The target is N-alpha-acetyltransferase 30 from Strongyloidoidea: MAITEIDLSDRIKILSLDTKDGEEYKYISNFSENILIEVQNIVSKYLSEPYSIYTYRYFLIKWPELCIACMKGNKLIGAIVCKEEIIETGRKEGYIGMLAVEPNYRGQGIGSKLVEKAIEKMRDNGCDEVTLETEVTNEGALALYTRFGFIKLQKLFRYYLNGVDAFRLKLFLTNPLKSGN

The starting design is a 65-residue minibinder: GLSSEELMELRKIIMKILNKSMEILLKAIEENPEKKDEILKQMDKAYNAYQRAMAEVNEQLNALR

Backbone model:
Amino acid sequence: MAITEIDLSDRIKILSLDTKDGEEYKYISNFSENILIEVQNIVSKYLSEPYSIYTYRYFLIKWPELCIACMKGNKLIGAIVCKEEIIETGRKEGYIGMLAVEPNYRGQGIGSKLVEKAIEKMRDNGCDEVTLETEVTNEGALALYTRFGFIKLQKLFRYYLNGVDAFRLKLFLTNPLKSGN
Amino acid sequence: GLSSEELMELRKIIMKILNKSMEILLKAIEENPEKKDEILKQMDKAYNAYQRAMAEVNEQLNALR
Repeated sequence: MAITEIDLSDRIKILSLDTKDGEEYKYISNFSENILIEVQNIVSKYLSEPYSIYTYRYFLIKWPELCIACMKGNKLIGAIVCKEEIIETGRKEGYIGMLAVEPNYRGQGIGSKLVEKAIEKMRDNGCDEVTLETEVTNEGALALYTRFGFIKLQKLFRYYLNGVDAFRLKLFLTNPLKSGN
Repeated sequence: GLSSEELMELRKIIMKILNKSMEILLKAIEENPEKKDEILKQMDKAYNAYQRAMAEVNEQLNALR
């Protein structure tokens, strides 16, 4: 089955170049289908409930600037895939659908940088809040999001297909007692 | 009501339906690029239906807790 060339129409945007310990890391958005295939490989190995490649393609088509990858040369190191929409309260909600970093590169701030860039773009787009779910056992993710100011709003019983509970986390970018716009 | 195991199985089915729908619709864009916007609306509907179905199942799972 072939993935369409329409997914290759967007230009890659270079967001920043970081240097750490003599190693250069490039952060890009609007990434190509080839990079998305590499994202799927990371997700399939290390996450309990990844969307299929076709669902991530949908996010990339709809919200290309909220889909950000960290590259070392031509090697994918990590990625974040997000969406945003107006919700029933009238507020604009950003949503982090996936965050993955190669295990050998964890603990180097790459995940934090990906989240930072996604939130920056969501804020620029007028989002009032950012939401995500993560496994209650994922101490690394919980620590990361807590440092950004996410709070635990909900515990979701057996949220994942393997039976693991989730925490729903939320970061408020504007006063939560007011409707968005 | 459905058991916890039955609800988790239903979520697997809902996810499979979404994944298949997205595969079909992406192929349709490839075959009919001039209809991209129309097909994207169908993808929006599929994703929204998935979200509603999953939210209902997750609420029922939470009630069993």

The site combines a helical patch on the target, from Tyr54 to Lys62, with loops around its Tyr51 and from Phe157 to Gly163. These present aromatic and basic side chains to the binder's two helices. All structures and outcomes here come from computation, not from experiment. Each round mutates the template, meaning the best design so far.

Round 1 puts lysine in place of Arg11, which hydrogen-bonds to the target backbone from Arg158 to Tyr160. The computed outcome is strongly positive for binding, and the mutation enters the template. Lys11 keeps the bonds to target Arg158 and Tyr159, while binder Met8 gains contact with target Leu161. The smaller charged group may let the helix settle better against this loop.

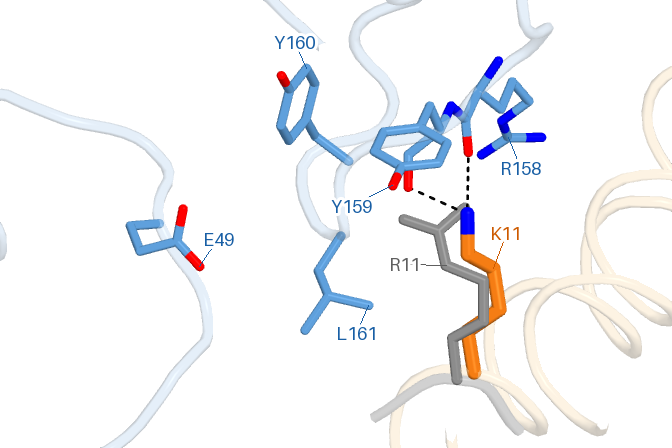
Lysine (orange) in place of Arg11 (gray), with target Glu49 and Arg158 to Leu161 (blue). Only one of the repeated predictions is pictured each time, with dashes for its possible hydrogen bonds; some don't hold up in repeat predictions, and the text doesn't count them.

Round 2 puts methionine in place of backbone-bonding Lys11, leucine in place of noncontacting Ile29, and lysine in place of Glu30, which pairs with target Arg57. Judged against the template, the set confers no predicted change in binding and is dropped. Met11 rests on target Leu161, Leu29 grazes target Ile61, and the salt bridge disappears. Nonpolar contact may offset the polar losses.

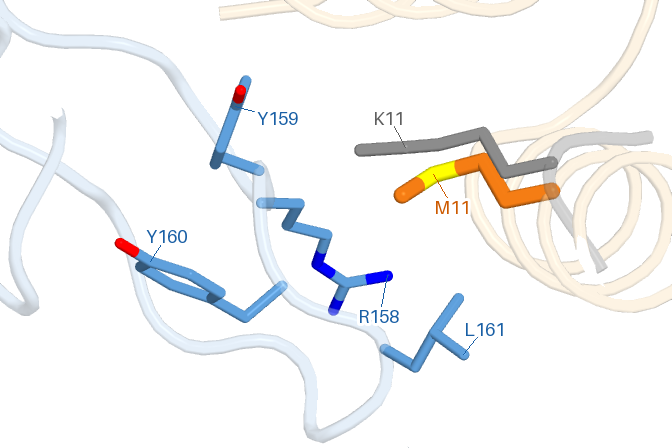
Methionine in place of Lys11, with target Arg158 to Leu161.

Round 3 tests leucine in place of Asn58, which lies against target Tyr159. With this mutation, the target is expected to find the binder an unchanged partner, so the template stands. Leucine meets the same tyrosine, suggesting that the contact needs no amide.

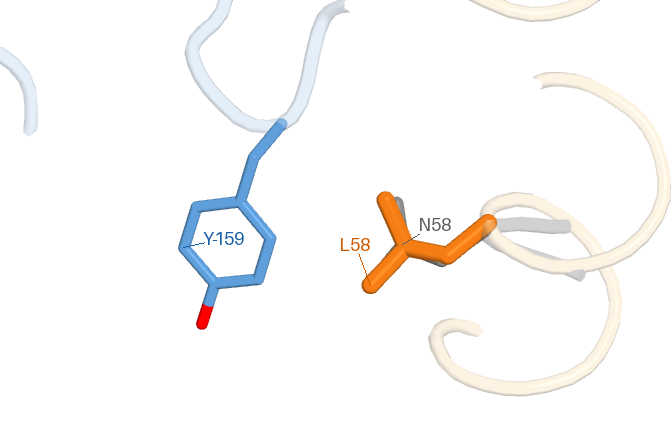
Leucine in place of Asn58, with target Tyr159.

Round 4 puts arginine in place of Lys36, which has no stable target contact. If it were made, predicted binding would be unaffected, and Lys36 stays. Arg36 only brushes target Ile61, probably too lightly to matter.

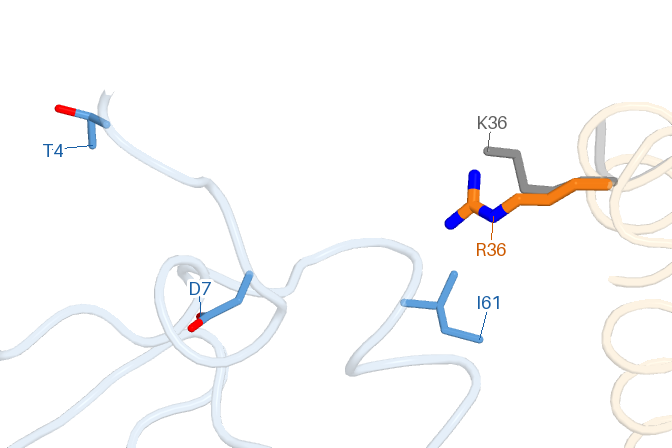
Arginine in place of Lys36, with target Thr4, Asp7 and Ile61.

Round 5 puts valine in place of Tyr47, which hydrogen-bonds to target Tyr51 and sits among target Tyr58, Phe59 and Lys83. The computed outcome is flat, leaving the template as it is. Valine retains only target Tyr58, and the contacts do not explain why the loss is tolerated.

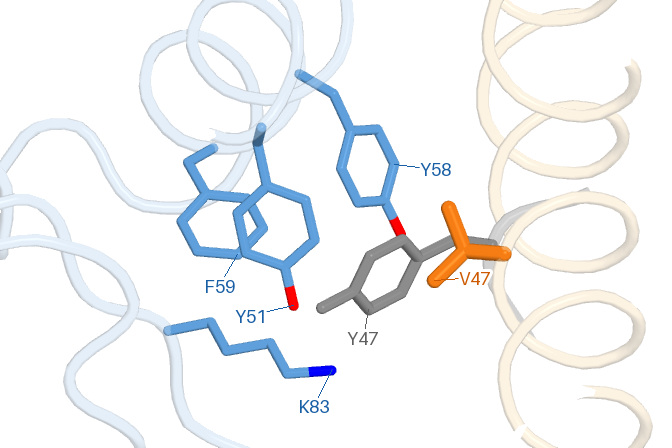
Valine in place of Tyr47, with target Tyr51, Tyr58, Phe59 and Lys83.

Round 6 tests threonine in place of Met43, which leans on target Tyr58. This confers no change in modelled binding and is not kept. Threonine still reaches that tyrosine, so a short side chain apparently suffices.

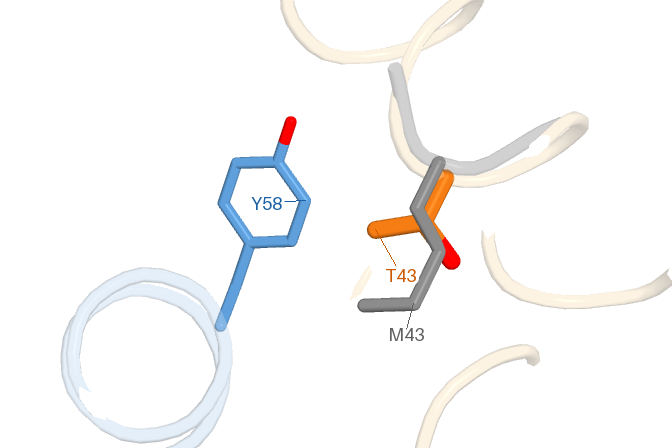
Threonine in place of Met43, with target Tyr58.

Round 7 combines histidine in place of Lys12, tryptophan in place of Asn19, and arginine in place of Met43. On the target, the old residues respectively graze Leu161, hydrogen-bond to Ser52 and Thr55, and contact Tyr58. The target is predicted to find this variant a far looser partner, and it is rejected. Its placement is too uncertain to assign contacts. Crowding by tryptophan is plausible, but no single mutation can be blamed.

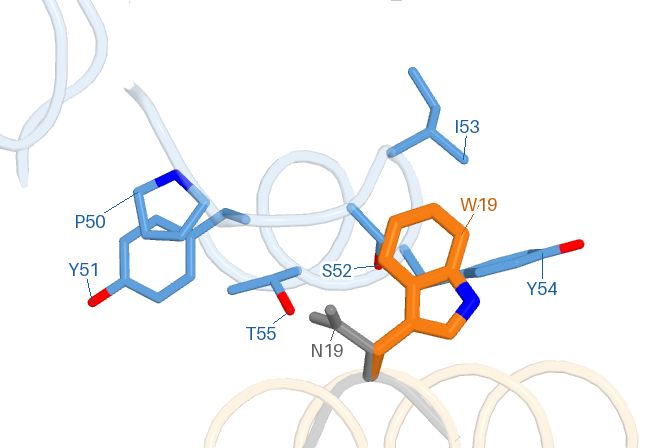
Tryptophan in place of Asn19, overlaid on the template's pose, with target Pro50 to Thr55.

Round 8 puts glutamate in place of Met15, tyrosine in place of Asn48, and tryptophan in place of Asn58. Their respective target neighbours are Pro50 and Tyr51, Glu85 (marginally), and Tyr159. Were these mutations made, predicted binding would be about the same, and the template holds. Glu15 approaches the like charge of target Glu49, Tyr48 finds no partner, and Trp58 spans target Leu156 and Tyr159. Added packing may balance repulsion.

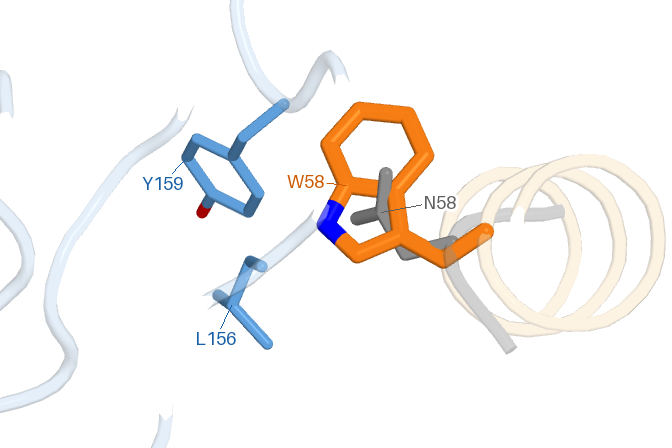
Tryptophan in place of Asn58, with target Leu156 and Tyr159.

Round 9 tests leucine in place of noncontacting Ile29 on its own. The computed outcome is neutral, and Ile29 remains. Leucine merely skims target Ile61, consistent with a peripheral position.

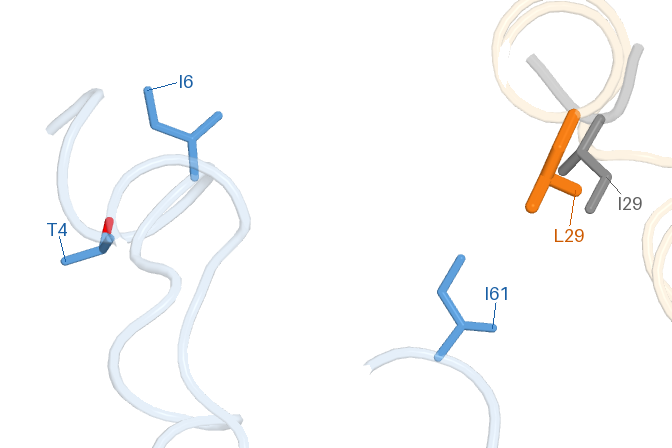
Leucine in place of Ile29, with target Thr4, Ile6 and Ile61.

Round 10 puts tyrosine in place of Glu30, the salt-bridge partner of target Arg57, and valine in place of Pro33, a loop residue without target contact. Against the template, the pair confers greatly diminished predicted binding and is discarded. Neither new residue engages the target, and the binder sits differently. Since round 2 tolerates losing the bridge, the cause may be the tyrosine itself or a disturbed turn between the helices.

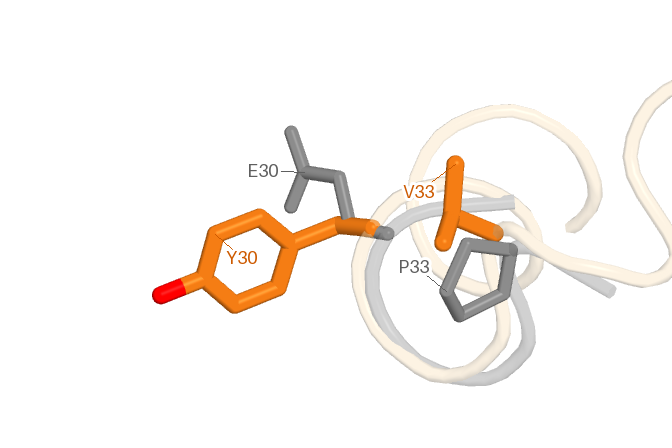
Tyrosine in place of Glu30 and valine in place of Pro33, with the template overlaid on the variant's pose.

Round 11 puts valine in place of Met8, which contacts target Arg158 and Leu161, and tryptophan in place of Asp44, which hydrogen-bonds to target Tyr58 and pairs with target Lys62. The target is expected to find this a much looser partner, so neither is kept. Val8 preserves both contacts, whereas Trp44 scarcely reaches target Tyr58. Losing aspartate's polar bonds is the likelier cause, though the mutations are not tested separately.

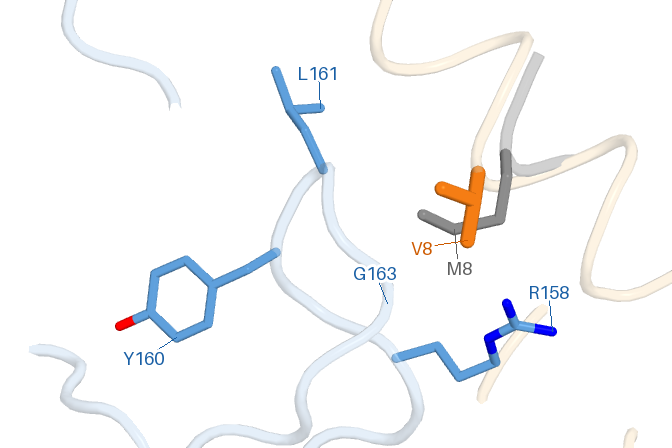
Valine in place of Met8, with target Arg158, Tyr160, Leu161 and Gly163.

Round 12 puts isoleucine in place of Glu5, which has no stable contact in the template, and phenylalanine in place of Tyr47, which hydrogen-bonds to target Tyr51 within an aromatic cluster. If both were made, predicted binding would be improved, and both join the template. Ile5 stays clear of the target. Phe47 loses the hydrogen bond but keeps the ring's neighbours and adds target Thr55. The cluster may prefer a less polar ring, although Ile5 could also contribute.

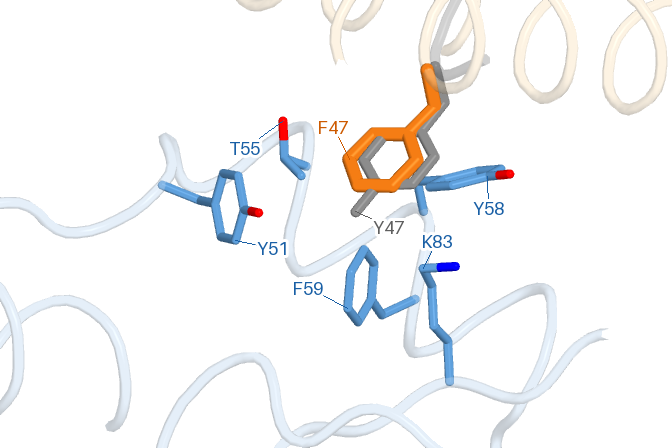
Phenylalanine in place of Tyr47, with target Tyr51, Thr55, Tyr58, Phe59 and Lys83.

Round 13 combines aspartate in place of Met8, tryptophan in place of Lys11, and tyrosine in place of Leu18. On the target, the old residues respectively touch Leu161, bond to the Arg158 and Tyr159 backbone, and graze Thr55. The computed outcome is flat, and the set is dropped. Asp8 pairs with target Arg158, Trp11 covers target Arg158 to Leu161, and Tyr18 hydrogen-bonds to target Thr55. Losing lysine's backbone bonds and some packing elsewhere may cancel these gains.

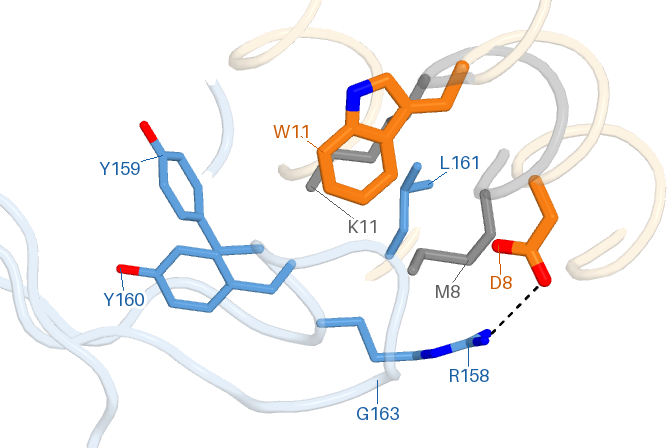
Tryptophan in place of Lys11 and aspartate in place of Met8, with target Arg158 to Leu161 and Gly163.

Round 14 puts lysine in place of Leu40, glycine in place of Asn48, and histidine in place of Asn62. Leu40 rests on target Ile61 and Lys62, Asn48 skims target Glu85, and Asn62 hydrogen-bonds to the backbone of target Phe157. The set confers sharply diminished modelled binding and is rejected. All three positions disengage, and the binder shifts. Lysine may be repelled by target Lys62, glycine may loosen the helix, and histidine may not fit; their effects cannot be separated.

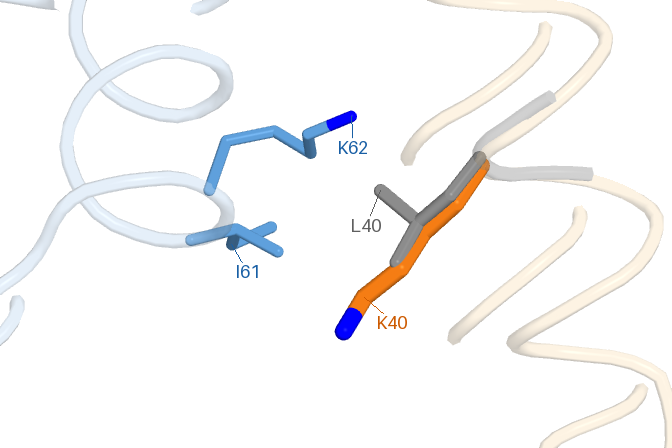
Lysine in place of Leu40, with target Ile61 and Lys62.

Round 15 tests aspartate in place of Glu23, which lies against target Tyr54. The target is predicted to find this a looser partner, so Glu23 stays. Aspartate touches the same tyrosine, and the contacts leave the decline unexplained.

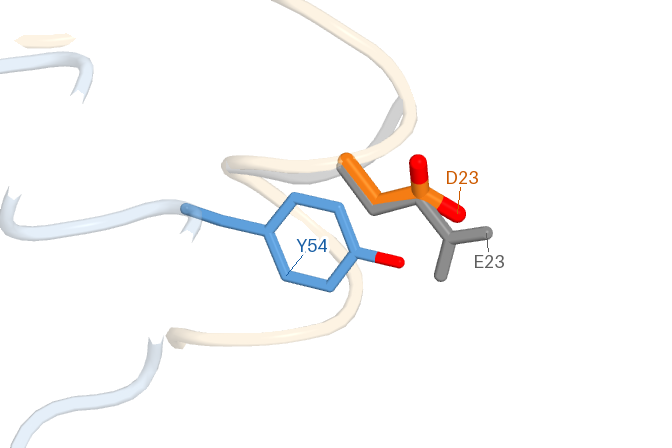
Aspartate in place of Glu23, with target Tyr54.

Round 16 puts tyrosine in place of Leu18, aspartate in place of Leu26, and arginine in place of Glu30. On the target, the old residues respectively graze Thr55, contact Tyr54 and Arg57, and pair with Arg57. If all three were made, predicted binding would be improved, and they are carried forward. Tyr18 hydrogen-bonds to target Thr55. Asp26 keeps leucine's contacts and takes over the salt bridge, while Arg30 brings a like charge near target Arg57. The new polar bonds may outweigh that repulsion, but no variant isolates their contributions.

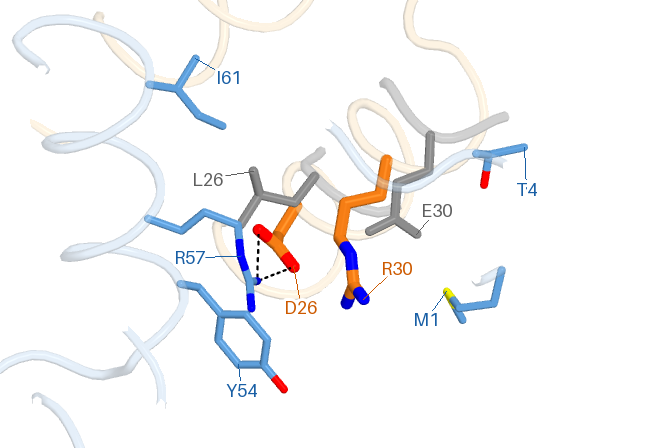
Aspartate in place of Leu26 and arginine in place of Glu30, with target Tyr54, Arg57 and Ile61.

The best design carries Ile5, Lys11, Tyr18, Asp26, Arg30 and Phe47, has a confidently modelled interface, and is predicted to bind far better than the start: GLSSIELMELKKIIMKIYNKSMEILDKAIRENPEKKDEILKQMDKAFNAYQRAMAEVNEQLNALR

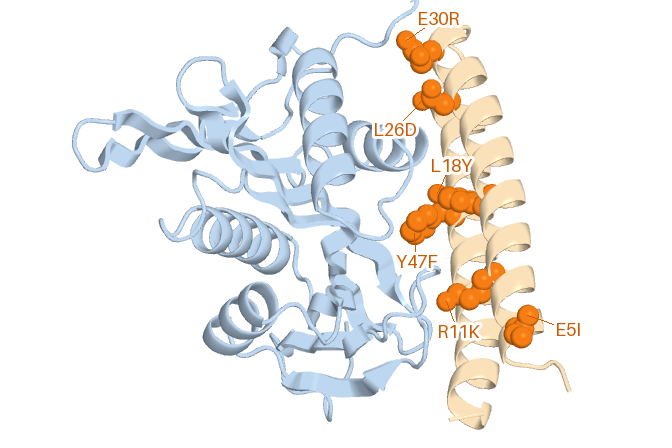
The final complex, with the target pale blue, the binder pale orange and side chains differing from the start as orange spheres.

On the binder's first helix, the predictions favor lysine over arginine at position 11, against the target's Arg158 loop, the only gain traced to a single mutation. They also favor glutamate over aspartate at 23 and, as a group, Tyr18, Asp26 and Arg30, which offer a hydroxyl to target Thr55 and a carboxylate to target Arg57. On the second helix, they favor Phe47 (tested with Ile5) in the target's aromatic cluster. Combined mutations also suggest keeping a nonpolar residue at 40, an acid at 44 facing target Tyr58 and Lys62, and an amide at 62 for the target backbone. Binder positions 29, 36 and 58 tolerate the replacements tried. The predictions disfavor combinations that put tryptophan at 19 or 44, pair tyrosine at 30 with loss of Pro33, or bring lysine to 40 alongside glycine at 48 and histidine at 62.